The target is a SecC motif-containing protein from Aeromonadaceae: MQCHCDSKQPFPDCCQPFLEGRLEAPDPLTLMRSRYSAYCTGAGEYLVHTWHPDTLEKLDAATLRESGLSTEWLGLNIVFSRGTPADTEGEVEFKVRYREHDRVVLLHERSRFVRFEGRWVYHSGLHNPPKTGPNQPCPCHSGKKYKHCCNRR

The starting binder is a nanobody: QVQLVESGGGSVQAGGSLRLSCAASGSTSSLNVMAWFRQAPGKGREGVAVISYSTKYADAVKGRFTISQDNAKNTLYLQMNSLKPEDTAMYYCAAARSLGMIGGFLVDNLLAYWGQGTQVTVSS

Folding the sequences together gives this model.
Amino acid sequence: MQCHCDSKQPFPDCCQPFLEGRLEAPDPLTLMRSRYSAYCTGAGEYLVHTWHPDTLEKLDAATLRESGLSTEWLGLNIVFSRGTPADTEGEVEFKVRYREHDRVVLLHERSRFVRFEGRWVYHSGLHNPPKTGPNQPCPCHSGKKYKHCCNRR
Amino acid sequence: QVQLVESGGGSVQAGGSLRLSCAASGSTSSLNVMAWFRQAPGKGREGVAVISYSTKYADAVKGRFTISQDNAKNTLYLQMNSLKPEDTAMYYCAAARSLGMIGGFLVDNLLAYWGQGTQVTVSS
Repeated sequence: MQCHCDSKQPFPDCCQPFLEGRLEAPDPLTLMRSRYSAYCTGAGEYLVHTWHPDTLEKLDAATLRESGLSTEWLGLNIVFSRGTPADTEGEVEFKVRYREHDRVVLLHERSRFVRFEGRWVYHSGLHNPPKTGPNQPCPCHSGKKYKHCCNRR
Repeated sequence: QVQLVESGGGSVQAGGSLRLSCAASGSTSSLNVMAWFRQAPGKGREGVAVISYSTKYADAVKGRFTISQDNAKNTLYLQMNSLKPEDTAMYYCAAARSLGMIGGFLVDNLLAYWGQGTQVTVSS
């Protein structure tokens, strides 16, 4: 089965080890991909485990499982990411589409990820972030223009 | 660390308008979900309008109420037009920081912060 996160790898070789607790995500990009797969498969405990406690608030594993499994997810598109295994903060901007009745809804977020007790966790995000212009520095901090980096192809 | 204070309630004749305000203070920069709920006497608390990835309204208020916010002033608004006696209720401002990829729109168990409410009374 191809992984939900659009990596083009089989699920057992991609997100499944993270969802099962056999591996910890080494960076924000991997964490975001595994969290998307967690929503698709109803892995609510994984979502709570990888969520900063200051921003989890009233969400719990049962609510996240029910919401994820009741949603017809149509895909994940990574706009950019930044953060290496050596960093303590990072970002992933992504677009997720899902079907609601007869229309497709866009979830567009630039999410902040941080180290919490040694692991990467989701902290918070900015909804519908402003677009990065093609000639602006790439937000992944590669040093390249956006059009020549994360906005290629 | 988030405080929400509603204002703008009052009494109005049916067909009239009111604009509710909700001032948010404290650690407000990461509030991604802002909403209005209402509770009529003897009834449960129900969602009225929410701003998150998109704006959603309860069927009973669509076309009459408009939710909006001014992020520079940390203020949420509810413009209520063509008011009806059945709109009589205590109106609450509510918010949450976390958004996740939750599709639920007008569900109060997602909201962590609540104001004290402002009364709206619509007489026939």

Residues are numbered sequentially along each chain, not by an antibody scheme. All structures and binding effects here are computed, and none is measured.

The site includes a hydrophobic patch (target Tyr36, Tyr39, Trp73, Val96 and Leu107) that holds Met101 of the binder's CDR3 loop. CDR3 also meets target Glu57 and Lys58, while CDR1 and CDR2 reach the strands bearing target Glu100 and His127. The starting binder is the first running best, and replacements carry forward only when a variant displaces the running best.

Binder Ala112 rests against target Glu57, so what does tyrosine in place of Ala112 do? Computed binding goes down sharply. The model cannot place the binder with confidence, perhaps because the ring has too little room.

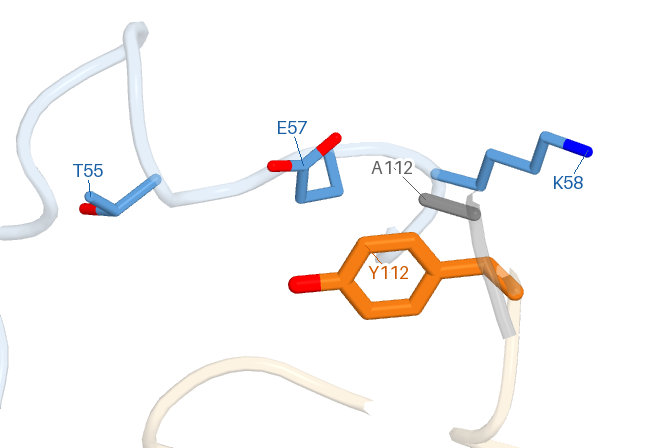
Tyrosine (orange) in place of binder Ala112 (gray), with target Thr55, Glu57 and Lys58 (blue). Throughout, dashed lines are the polar contacts of just the one model drawn; some don't hold up in repeat predictions, and the text doesn't count them.

What about alanine in place of Gly103, which grazes target Ser67 and Tyr98, plus tyrosine in place of Leu111, which has a backbone hydrogen bond with target Lys58? This variant is a better predicted binder and becomes the running best. Ala103 packs against target Tyr98, while Tyr111 only brushes Lys58. The added methyl may fill a gap, though neither replacement is tested alone.

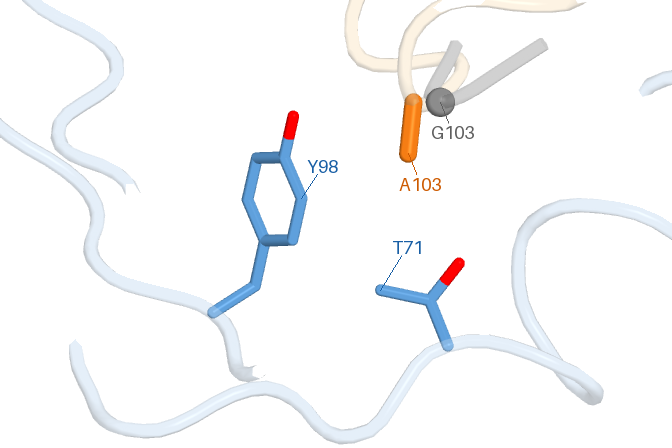
Alanine in place of binder Gly103, with target Thr71 and Tyr98.

Binder Ile102 lies against target Leu64 and Ser67. How does valine in place of Ile102 fare? The modelled interaction gets stronger, and Val102 is kept. It touches only Ser67, but binder Asn32 gains a backbone hydrogen bond with target His127, and binder Tyr53 gains packing against target Tyr98 and Leu106. A shorter side chain may let the other loops settle closer.

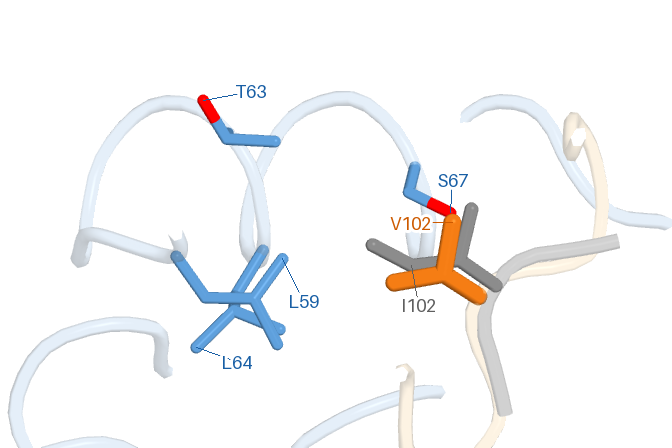
Valine in place of binder Ile102, with target Leu59, Thr63, Leu64 and Ser67.

What follows from tyrosine in place of Ala103, which leans on target Tyr98? It is predicted to destabilize the complex greatly. Tyr103 finds no lasting partner, and binder Asn32 and Tyr53 lose backbone hydrogen bonds with target His127. The ring is probably too large for a space that suits a methyl.

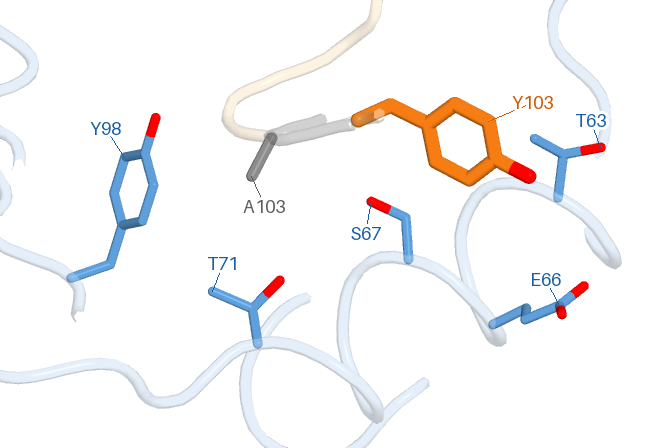
Tyrosine in place of binder Ala103, with target Thr63, Glu66, Ser67, Thr71 and Tyr98.

Binder Asn32 hydrogen-bonds to the backbone of target Gly125 and both bonds and packs with His127. What happens with tyrosine in place of Asn32? The predicted effect is strongly negative. Tyr32 keeps none of these contacts, suggesting that a short amide fits the strand where a long ring cannot.

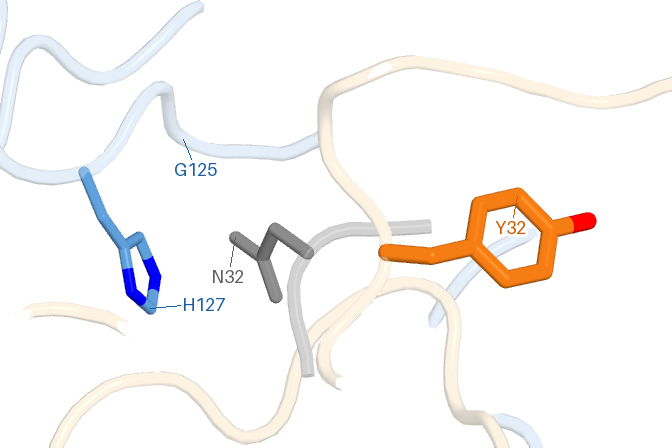
Tyrosine in place of binder Asn32, with target Gly125 and His127.

Binder Arg97 touches target Thr55 and forms a salt bridge with Glu57, while binder Asn109 skims target Lys58. What of lysine in place of Arg97 and glycine in place of Asn109? Computed binding is about unchanged, so neither is kept. Lys97 retains the packing and trades the salt bridge for a hydrogen bond to the backbone of target Asp54, possibly an even exchange.

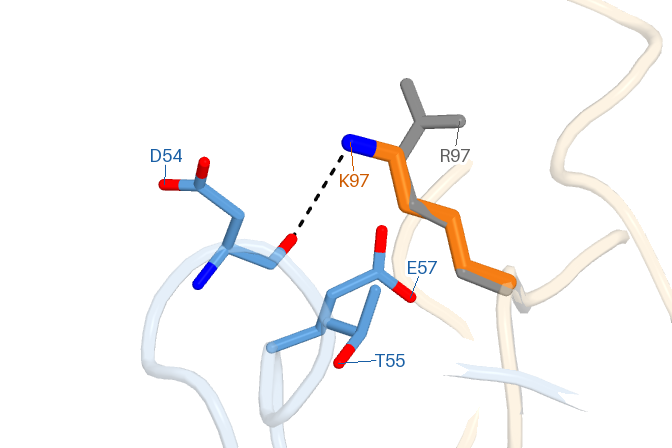
Lysine in place of binder Arg97, with target Asp54, Thr55 and Glu57.

Binder Lys56 pairs with target Glu100 and hydrogen-bonds to Tyr98, and binder Tyr113 bonds and packs with target Glu57. What do aspartate in place of Lys56 and arginine in place of Tyr113 bring? The modelled interaction gets much weaker. Arg113 forms a salt bridge with Glu57, but Asp56 puts a negative charge beside Glu100. Repulsion and lost packing may together outweigh the new bridge.

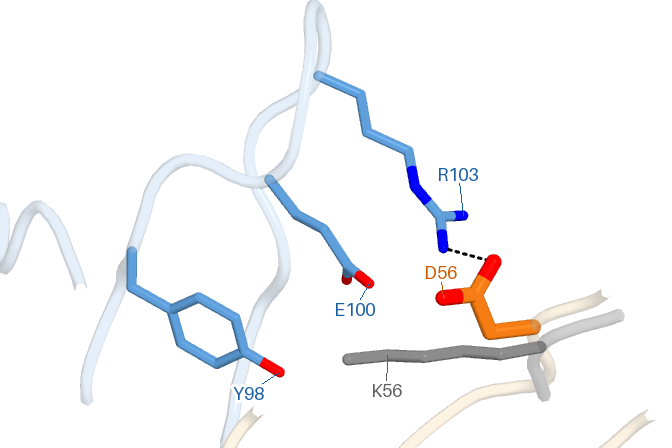
Aspartate in place of binder Lys56, with target Tyr98, Glu100 and Arg103.

What if lysine in place of Arg97 (on target Thr55 and Glu57) and glycine in place of Asn109 (near target Lys58) come with methionine in place of Phe105, which has no stable target contact? Computed binding goes up, and all three enter the running best. Lys97 again reaches the backbone of target Asp54. Since the pair alone is neutral, Met105 appears to make the difference, yet it has no stable partner either, so the contacts do not explain the gain.

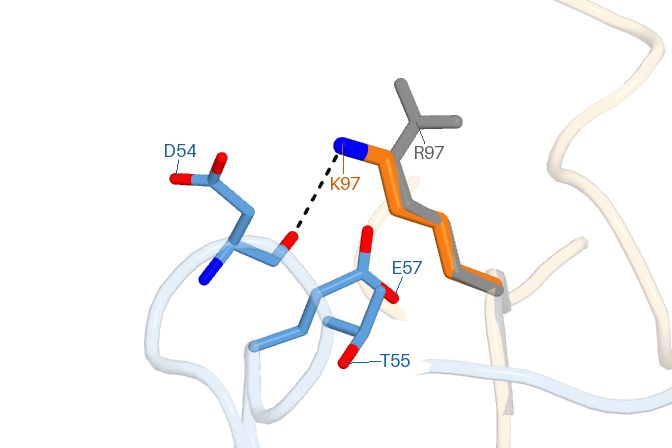
Lysine in place of binder Arg97, shown beside target Asp54, Thr55 and Glu57.

Binder Ser52 only brushes target His127 and Asn128. What does glycine in place of Ser52 do? The predicted effect is roughly neutral, and serine stays. Gly52 makes a backbone hydrogen bond with His127 while binder Lys56 loses packing against target Glu100, and these may cancel.

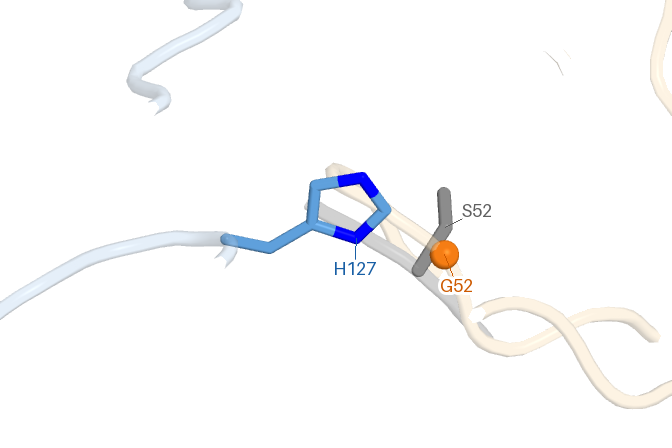
Glycine in place of binder Ser52, with target His127.

How about aspartate in place of Ala96, which grazes target Glu57, with glutamate in place of Ala112, which sits against target Glu57 and Lys58? The variant is a far poorer predicted binder. No reliable binding arrangement emerges, plausibly because Glu57 repels the added acids.

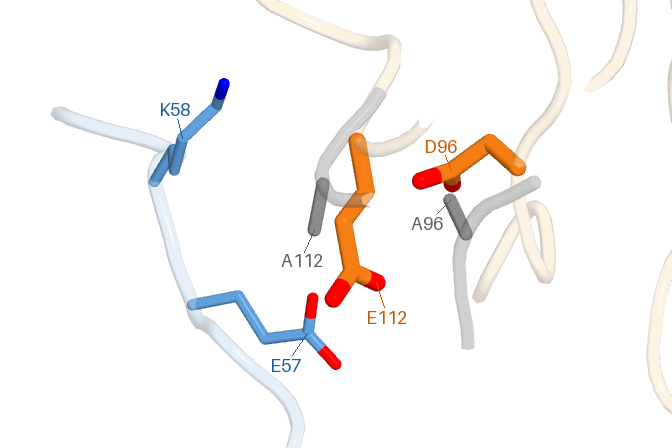
Glutamate in place of binder Ala112 and aspartate in place of Ala96, with target Glu57 and Lys58.

Binder Tyr53 packs against target Tyr98, Leu107 and His127, hydrogen-bonds to Tyr98, and has backbone bonds with His127 and Asn128. What comes of leucine in place of Tyr53? Computed binding goes down steeply. Leu53 touches the same three residues but makes none of the hydrogen bonds, so hydrophobic contact alone seems insufficient.

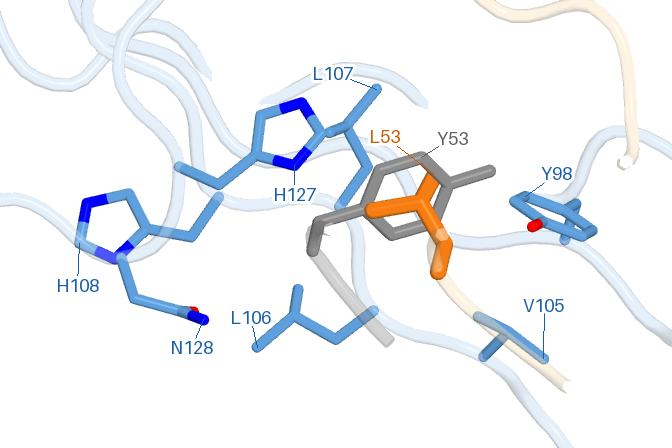
Leucine in place of binder Tyr53, with target residues including Tyr98, Leu107, His127 and Asn128.

And valine in place of that Tyr53, with glutamate in place of Ser54 (skimming target Arg103 and Val105) and valine in place of Ala103 (on target Tyr98)? Together they are predicted to destabilize the complex severely. Glu54 pairs with target Arg103 but nears the like charge of Glu100, and binder Val103 adds contacts with target Ser67 and Thr71. Val53 lacks tyrosine's hydrogen bonds, a likely cost, though the three effects cannot be separated.

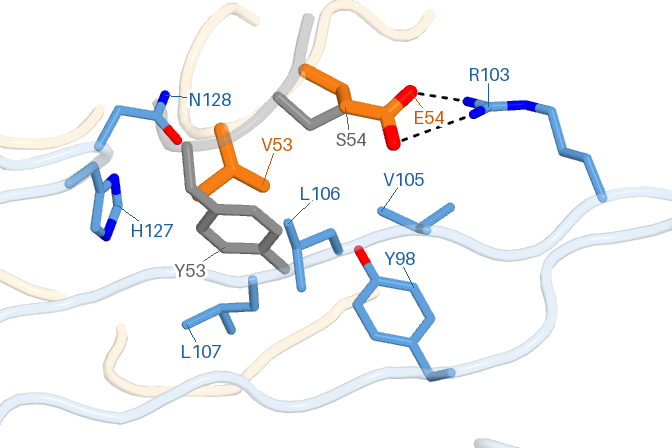
Valine in place of binder Tyr53 and glutamate in place of Ser54, with target residues including Tyr98, Arg103, Val105 and His127.

Binder Ser52 lies near target His127, Leu99 on target Leu59, and Ala112 on target Glu57 and Lys58. What about asparagine in place of Ser52, glutamine in place of Leu99 and valine in place of Ala112? The modelled interaction gets weaker. Val112 keeps alanine's contacts, but Gln99 hardly reaches Leu59, and binder Tyr53, next to Asn52, loses its hydrogen bonds. Either loss could contribute.

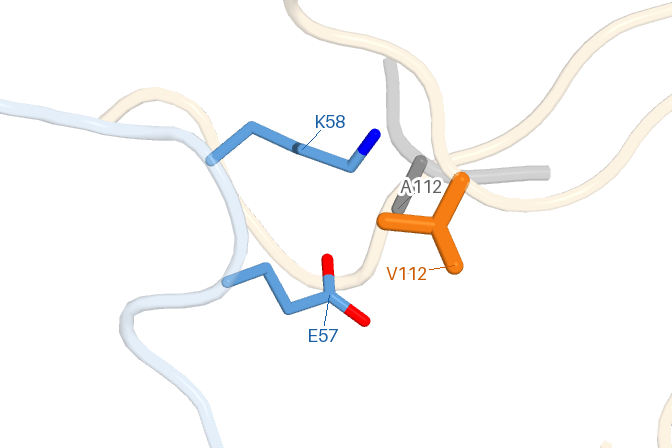
Valine in place of binder Ala112, with target Glu57 and Lys58.

What results from glutamine in place of Ala96, at the fringe of target Glu57, and aspartate in place of Lys97, which engages target Asp54, Thr55 and Glu57? The predicted effect is negative and large. Gln96 makes only glancing contact, while Asp97 gives up lysine's contacts and sits near Glu57, which probably repels it.

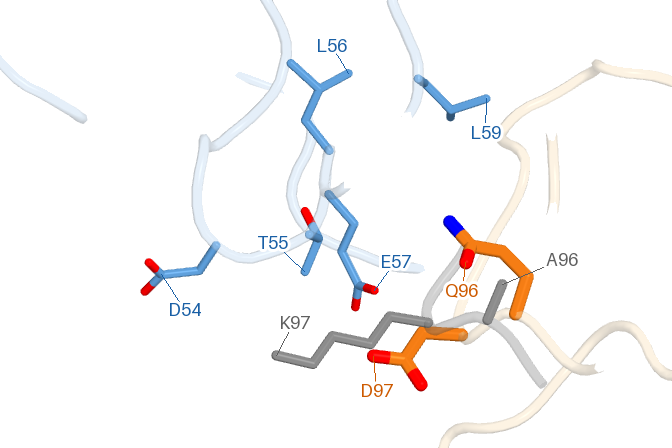
Aspartate in place of binder Lys97 and glutamine in place of Ala96, with target residues including Asp54, Thr55 and Glu57.

Binder Leu110 lightly touches target Lys58, Leu59 and Thr63. How does threonine in place of Leu110 fare alongside glutamate in place of Ala112, which rests on target Glu57 and Lys58? This is a much poorer predicted binder. Its placement is uncertain, as in the other Glu112 variant, which casts suspicion on that acid without isolating it.

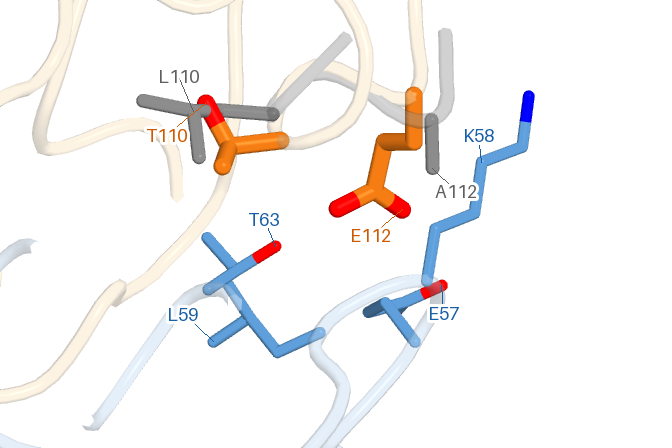
Threonine in place of binder Leu110 and glutamate in place of Ala112, with target Glu57, Lys58, Leu59 and Thr63.

The overall best carries Lys97, Val102, Ala103, Met105, Gly109 and Tyr111. It is a far better predicted binder than the start, with a confidently modelled interface: QVQLVESGGGSVQAGGSLRLSCAASGSTSSLNVMAWFRQAPGKGREGVAVISYSTKYADAVKGRFTISQDNAKNTLYLQMNSLKPEDTAMYYCAAAKSLGMVAGMLVDGLYAYWGQGTQVTVSS

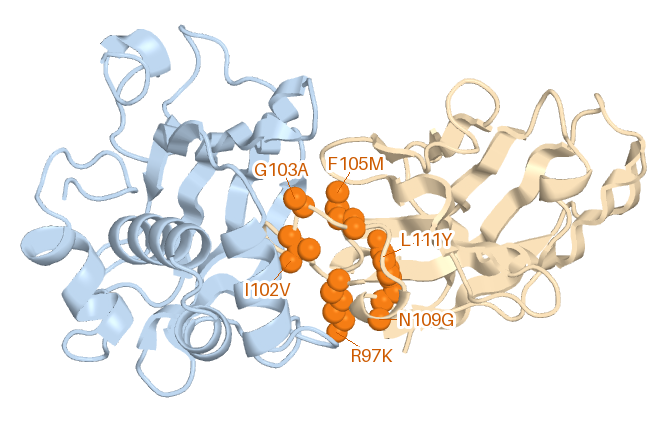
The final complex, with the target pale blue, the binder pale orange and the replaced side chains as orange spheres.

What, then, does this target want? The favored models keep binder Met101 in the hydrophobic patch, though no variant tests it, along with Leu99 on target Leu59 and Tyr113 on target Glu57. Around target His127, the predictions favor a short amide at binder position 32 and a hydrogen-bonding tyrosine at 53. They favor positive side chains at binder positions 56 and 97, facing target Glu100 and the Asp54 to Glu57 loop, and small nonpolar ones at 102, 103 and 112. They argue against bulky rings at binder positions 32, 103 and 112, aliphatic side chains at 53 and, judging from combined replacements, acids near target Glu57 or Glu100.